Side chains at the interface of a nanobody and a phage tail protein

The starting design was a nanobody (VHH) of 114 residues, modelled against a phage tail protein, possibly a single domain of it.

Target: MTPASYVRSILVNKISQLPNLSAEHIHAFFVGNDLTNTDPILVITELPDYSQDYGNSRPVSVKKQVQIEFYYPKDYQEDMSAIEQAVKDLLLANDLYCNSDAGHVLTPDTQNIENTLKFIYTKEEI

Starting nanobody: QVQLQESGGGLVQAGGSLRLSCAASGSLTDDDAAGWYRQAPGKQREFVAISVFDATSYAGSVKGRFTISRDNAKNTVYLQMNSLEPEDTAVYYCNVEKDRGMYWGQGTQVTVSA

Predicted starting complex, target first:
């Protein structure tokens, strides 16, 4: 099981609660053939494990870390912060905690607005 | 490297049903995302359905009529299509995302007559 696929499944399962997002525009690792120029694109990737906890000298839990990159169309007019907050709220309800919010930046090559959120969650090893 | 082969397409009257199958050459697990897309003549390929773990999502135009499912023991993905309409006429493509790769089948024609 990959952490990226796990997070993707949470978003897909509750997609109707996420404003302006559609499951076809949520990807793991890479975008593939998504050609939209009207909808946000989310790309979920894995980061190195955040930490490990031990009991009796062996791992009992691991803090997994994932990243979600938000790519908004050029001149996007919807409330980007509301979209991102809905994602944060949904993931928090599933015990994934946002520990980084990079803020909105304009990409120099494509003129898209981008934000990157990072999330941690605990995976039990027993 | 995963190869995908769709089957089950054909000609059906409006209101009818078809079940598409997609056989994968490699093992499918619940971590693998499986989906269906379609392309009508002169149009871009459009999303139909996706399954990852126990989560599913559908394009609005097919929600309530189409059901994606899979049998990982048979390495097969299904699309049950009910209440078919002429607007559902297209080539249907299976898609699998596995091991950081994205794989596509060659497609199966579905034609819905009035």
């Amino acid at each position: 099981m990959t952490p990226a696929s796990y997070v993707r499944s949470i978003l897909v399962n509750k997609i109707s609660q996420l404003p302006n997002l559609s499951a076809e525009h949520i990807h793991a690792f890479f975008v593939g053939n998504d050609l939209t120029n009207t909808d946000p694109i989310l790309v979920i990737t894995e980061l190195p494990d955040y930490s490990q906890d031990y009991g009796n000298s062996r791992p009992v839990s691991v803090k997994k870390q994932v990243q979600i990159e938000f790519y908004y169309p050029k001149d996007y007019q919807e409330d980007m912060s509301a979209i991102e907050q809905a994602v944060k709220d949904l993931l928090l309800a599933n015990d994934l905690y946002c520990n980084s919010d990079a803020g909105h930046v304009l990409t120099p090559d494509t003129q898209n607005i981008e934000n990157t959120l990072k999330f941690i969650y605990t995976k039990e090893e027993i | 490297q995963v190869q995908l082969q769709e089957s089950g397409g054909g000609l059906v009257q409006a209101g009818g049903s078809l079940r598409l199958s997609c056989a994968a050459s490699g093992s499918l697990t619940d971590d693998d995302a499986a989906g269906w897309y379609r392309q009508a003549p002169g149009k871009q390929r459009e999303f139909v359905a996706i399954s990852v773990f126990d989560a599913t999502s559908y394009a609005g135009s097919v929600k309530g009529r189409f059901t994606i499912s899979r049998d990982n023991a048979k390495n097969t993905v299904y699309l049950q299509m009910n209440s078919l309409e002429p607007e559902d006429t297209a080539v249907y493509y299976c898609n699998v995302e596995k091991d950081r790769g994205m794989y596509w089948g060659q497609g199966t024609q579905v034609t819905v007559s009035a």

All structures and binding effects here were model predictions, and experiments might show something different. Numbering runs sequentially along each chain, without an antibody scheme.

The nanobody sat against a helix near the target's N-terminus and the neighbouring loops. In CDR1, D31 hydrogen-bonded to the backbone of target M1 and, through its own backbone, to target S5. In CDR2, V52, F53 and A55 together covered target M1, S5, S9, V12 and N13. In CDR3, E97 formed a salt bridge with target R8, and M102 lay against target F30 and G32. Framework F47 rested on target E24. Each mutant was compared with its parent, the best design up to that point.

1. I50Y/G101M gave a large predicted loss. In the parent, I50 of CDR2 had grazed target R8, V12 and A23, and G101 of CDR3 had grazed target F30. The mutant could not be placed reliably. Both substitutions added bulk at the edge of contact, so crowding was a plausible cause.

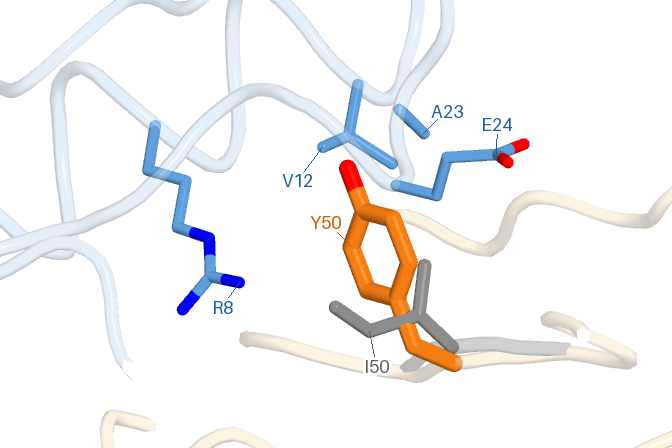
I50Y overlaid on the parent's pose beside target R8, V12, A23 and E24, with the old side chain gray, the new one orange and target residues blue. Each close-up shows one of several predicted models, with close polar atoms joined by dashes; a bond that most other predictions lack is treated as absent in the text.

2. D31G/S57I/R100I also brought a large predicted loss, with no dependable binding position. Glycine removed the side chain that had hydrogen-bonded to target M1. The isoleucines replaced polar residues that had only brushed the target, S57 at V12, I15 and A23, and R100 at F29 and F30. The three effects could not be separated.

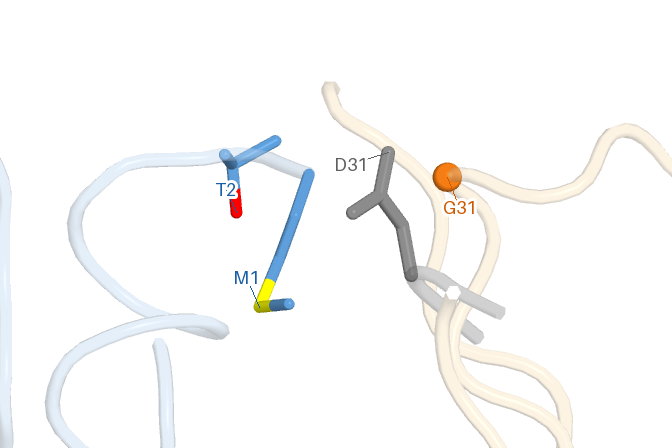
D31G beside target M1 and T2.

3. For A33V/F53H/S57D/R100E, the predicted loss was large, and the binding position was uncertain. F53 had covered target M1, S5 and S9, and histidine offered a more polar ring there. Valine enlarged a CDR1 residue close to target R8, while D57 and E100 put negative charges where the parent had skimmed mostly nonpolar groups. Any of these could have contributed.

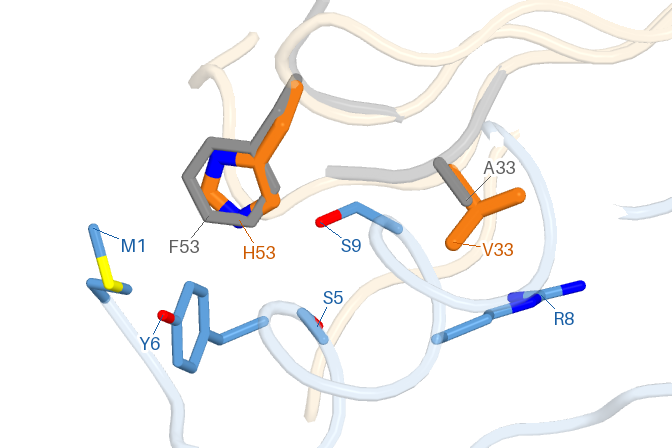
F53H and A33V overlaid on the parent's pose near target M1, S5, R8 and S9.

4. I50T/A55P produced a large predicted loss. A55 had fitted against S9, V12 and N13 of the target helix, with I50 lightly touching nearby. No reliable complex emerged. Proline restricts the backbone and lacks an amide hydrogen, so it may have distorted CDR2, while threonine reduced the nonpolar surface at position 50.

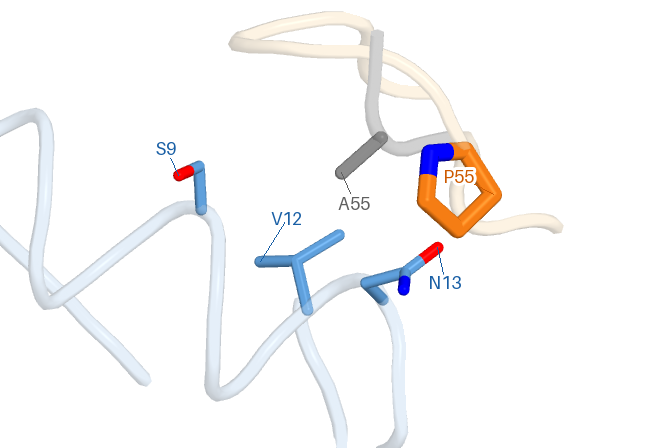
A55P overlaid on the parent's pose beside target S9, V12 and N13.

5. A large predicted loss followed D31T/F53Y/S57I/R100Q, and the starting design remained the parent. The substitutions altered both residues lying on target M1, removing the carboxylate at 31 and adding a hydroxyl at 53, and also changed two marginal contacts. Without a trustworthy placement, it was unclear which mattered.

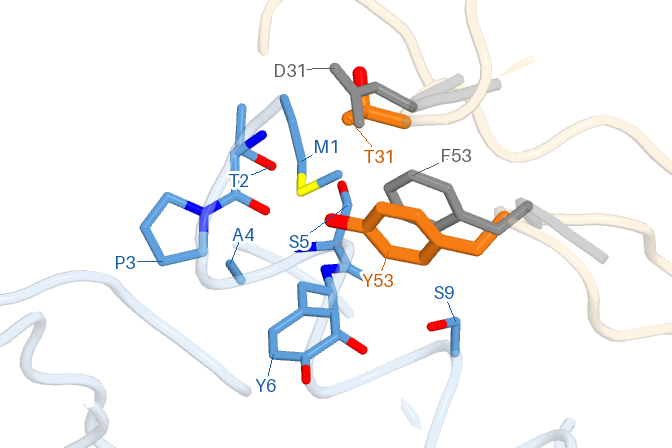
F53Y and D31T overlaid on the parent's pose near target M1, T2, S5 and S9.

6. D31M/F53M/R100V gave a predicted gain and became the parent. M31 lost the aspartate's hydrogen bonds and made no lasting contact. M53 kept target M1 and S9 but gave up S5. V100 settled against target F29, which arginine had only grazed, and the unchanged V52 now reached target R8. These closer contacts may have outweighed the lost ones, and the bonds at position 31 were evidently dispensable in this combination.

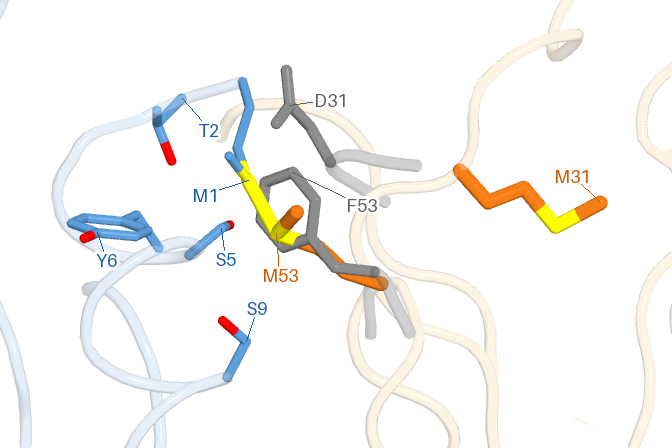
F53M and D31M beside target M1, T2, S5 and S9.

7. With V52F/E97Q/D99I came a large predicted loss and no secure placement. V52 had lain against target R8 and S9, where a phenyl ring may have been too large. Glutamine kept roughly the shape of E97 but lacked the charge for its salt bridge to target R8. D99, in CDR3, had made only a faint contact with target F29.

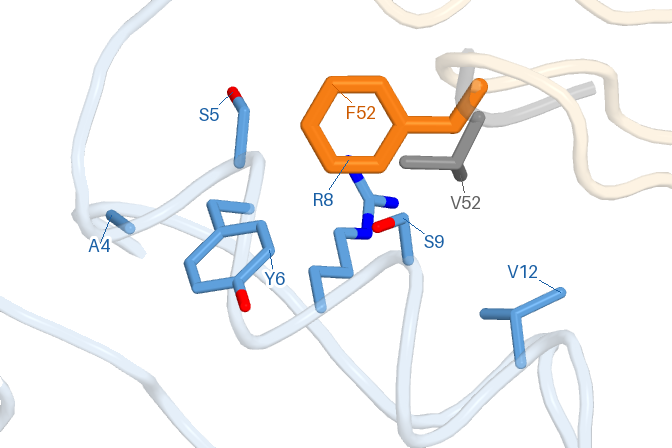
V52F overlaid on the parent's pose near target S5, R8, S9 and V12.

8. T29S/M31D/V52I/V100R yielded a predicted gain, and all four substitutions were carried forward. Where valine had met target R8 and S9, I52 also reached S5 and V12. The restored D31 lay against target M1 and S5 and hydrogen-bonded to the backbone of T2. R100 kept valine's contact with target F29, and CDR1 position 29 had no lasting contact before or after. Fuller coverage of the helix and the renewed hydrogen bond were likely contributors, though neither was tested alone.

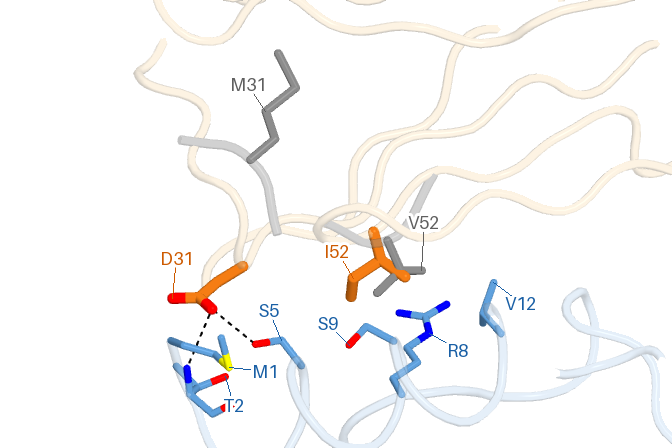
V52I and M31D beside target M1, T2, S5, R8, S9 and V12.

9. A33Y/I50D/I52D led to a large predicted loss, with the binding position unresolved. I52 had spanned four residues of the target helix, and I50 had grazed two of them. Aspartates could in principle pair with target R8, but they removed nonpolar surface near target V12, and burying charge is costly. Tyrosine at 33 may also have crowded target R8.

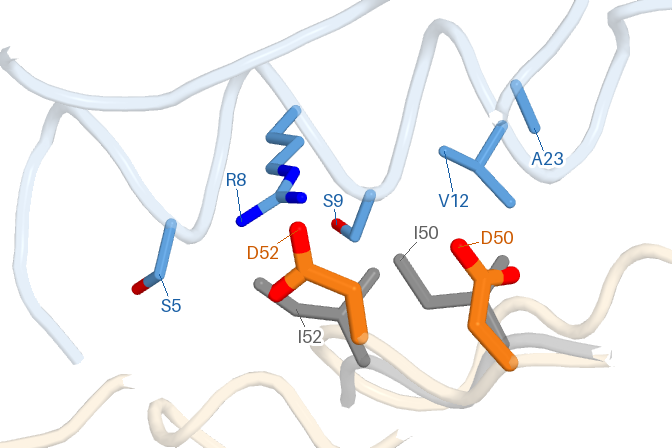
I52D and I50D overlaid on the parent's pose near target S5, R8, S9, V12 and A23.

10. The predicted loss for A55K/R100S was large, and the model found no convincing complex. A long, charged lysine replaced the methyl group that had nestled against target S9, V12 and N13, perhaps exceeding the available room. Serine offered little surface to replace the contact of R100 with target F29.

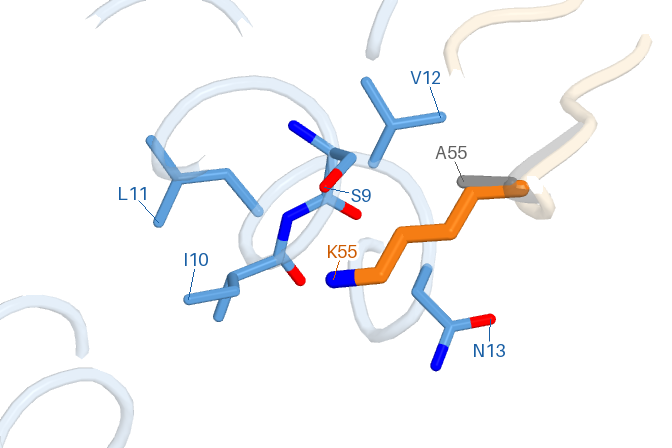
A55K overlaid on the parent's pose beside target S9, V12 and N13.

11. D31Q/I50Y/M53S resulted in a large predicted loss and could not be positioned with confidence. Glutamine changed the length and charge of the residue bonded to target T2, and serine replaced the nonpolar contact of M53 with target M1 and S9. Tyrosine at 50 had now appeared in two unfavorable mutants, which made it suspect without isolating it.

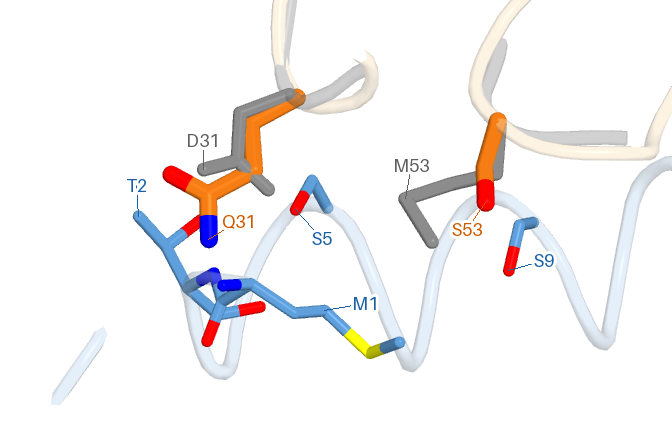
D31Q and M53S overlaid on the parent's pose near target M1, T2, S5 and S9.

12. D54E/R100E gave a predicted loss. Position 54 in CDR2 had no lasting contact as either acid. E100 gave up the contact that R100 had made with target F29, although the binder's D99 picked one up. The charge reversal was the likelier cause, perhaps because target E46 lay nearby. A positive charge was not essential, however, since valine had served here in mutant 6.

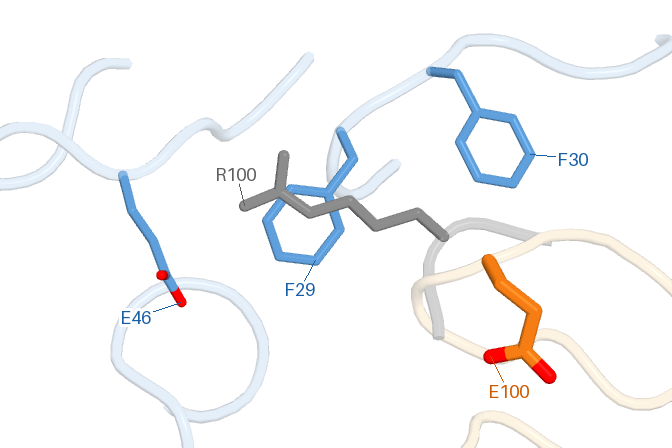
R100E beside target F29, F30 and E46.

13. D31N/I52F caused a large predicted loss, leaving no reliable placement. Asparagine kept the size of D31 but removed its charge near the target's N-terminus. Phenylalanine replaced the close fit of I52 along target S5, R8, S9 and V12. Together with mutant 7, this suggested that a rigid ring suited position 52 poorly.

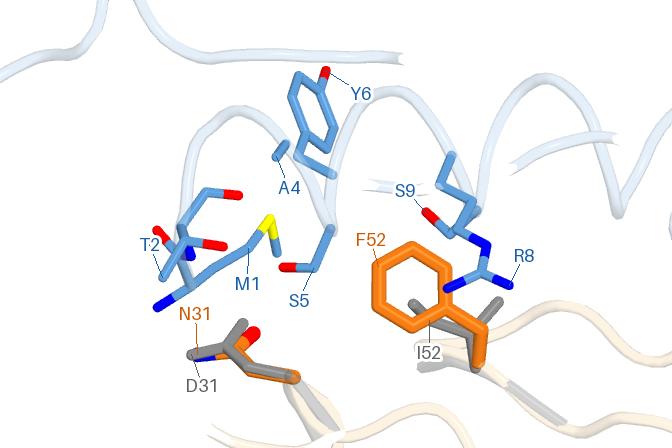
I52F and D31N overlaid on the parent's pose near target M1, T2, S5, R8 and S9.

14. T56Y/R100K/G101S showed a large predicted loss. Yet Y56 in CDR2 grazed target V12 as threonine had, K100 still lay against target F29, and S101 still brushed target F30. The contacts did not explain the result.

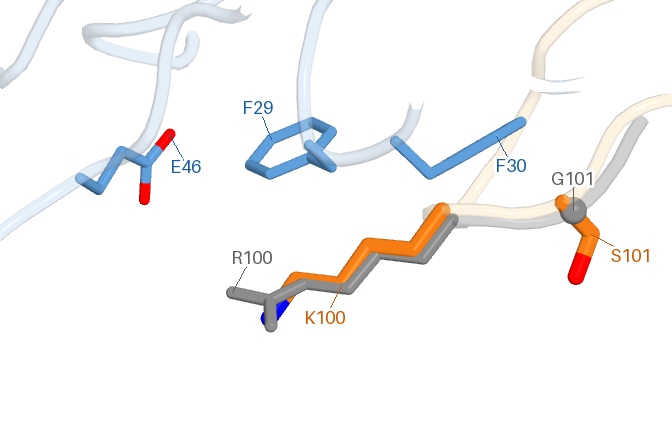
R100K and G101S beside target F29, F30 and E46.

15. M53A/Y58D brought a predicted gain and became the parent. A53 retained methionine's contact with target M1 but no longer reached S9. Position 58, in CDR2, made no lasting contact as tyrosine or aspartate. The contacts offered no clear reason for the gain, but a large side chain was evidently unnecessary at 53 in this setting.

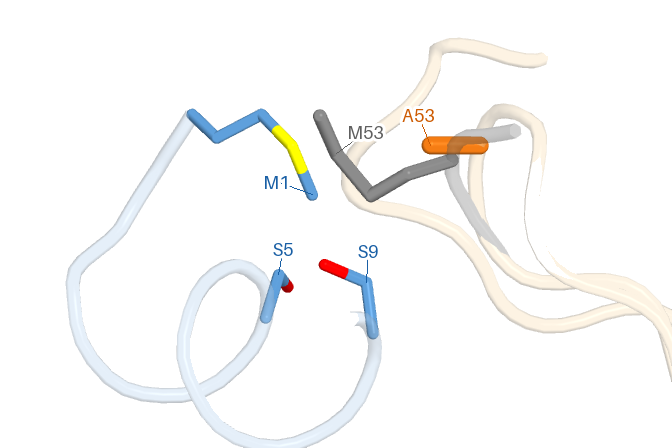
M53A beside target M1, S5 and S9.

16. For D30V/D31S/A55T/E97Y, the result was a large predicted loss and an uncertain binding position. D30 in CDR1 had only grazed target M1, but the other three residues had made firm contacts. Serine shortened the side chain bonded to target T2, threonine added a branch against the target helix, and tyrosine removed the charge paired with target R8.

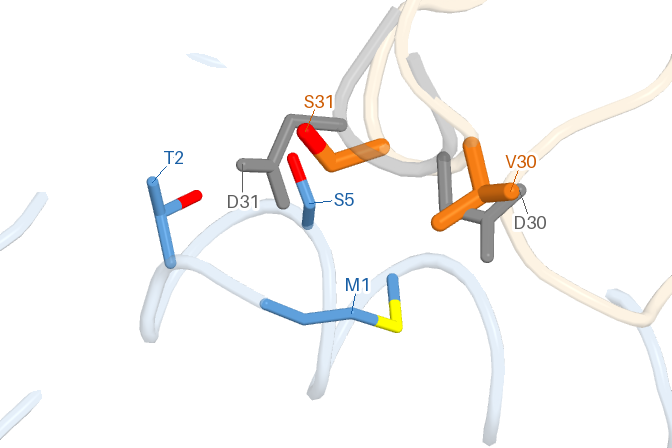
D31S and D30V overlaid on the parent's pose near target M1, T2 and S5.

17. S57K/E97K gave a large predicted loss, with no credible placement. Lysine at 97 put a positive charge where glutamate had paired with target R8, probably turning attraction into repulsion. Lysine at 57 added length and charge where serine had skimmed the nonpolar target residues V12, I15 and A23.

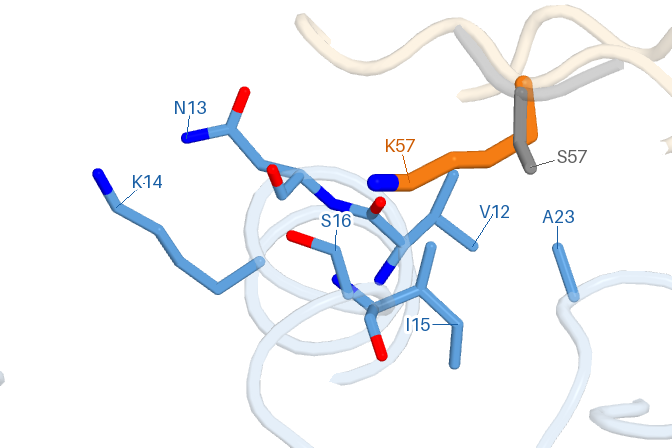
S57K overlaid on the parent's pose near target V12, I15 and A23.

The best design overall was mutant 15. It differed from the start by T29S/V52I/F53A/Y58D, and it showed a large predicted gain over that design, with a confidently modelled interface.

Final nanobody: QVQLQESGGGLVQAGGSLRLSCAASGSLSDDDAAGWYRQAPGKQREFVAISIADATSDAGSVKGRFTISRDNAKNTVYLQMNSLEPEDTAVYYCNVEKDRGMYWGQGTQVTVSA

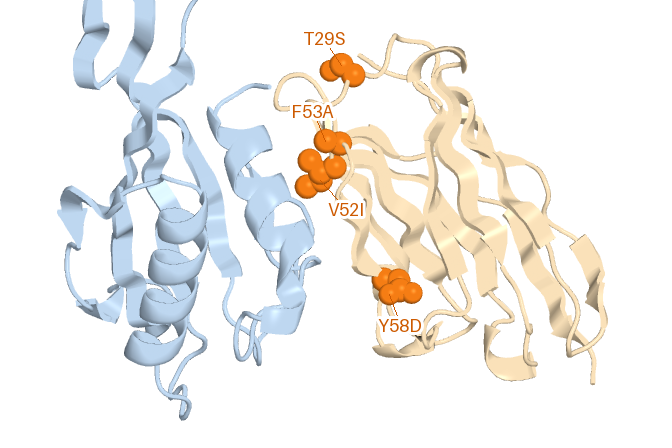
The whole final complex, with the target pale blue, the binder pale orange and the side chains that differ from the start as orange spheres.

Against this target, the predictions favored compact nonpolar side chains along the helix: isoleucine at binder position 52 against target R8, S9 and V12, and alanine at 55 against target S9, V12 and N13. Position 53 met target M1 and accepted alanine or methionine in the improved designs. Glutamate at 97 paired with target R8, and every mutant lacking it showed a large predicted loss. Aspartate at 31 supplied hydrogen bonds at the target's N-terminus, although one gain came without it. Arginine or valine at 100 covered target F29. M102 on target F30 and G32, and F47 on target E24, completed the interface but were never varied.

The predictions argued against aromatic or acidic residues at 52, anything larger than alanine at 55, glutamate at 100, and tyrosine at 50. Added bulk or charge at the lightly touching positions 33, 57 and 101 also accompanied losses. Every mutant carried several substitutions, so these preferences remained inferences from combinations.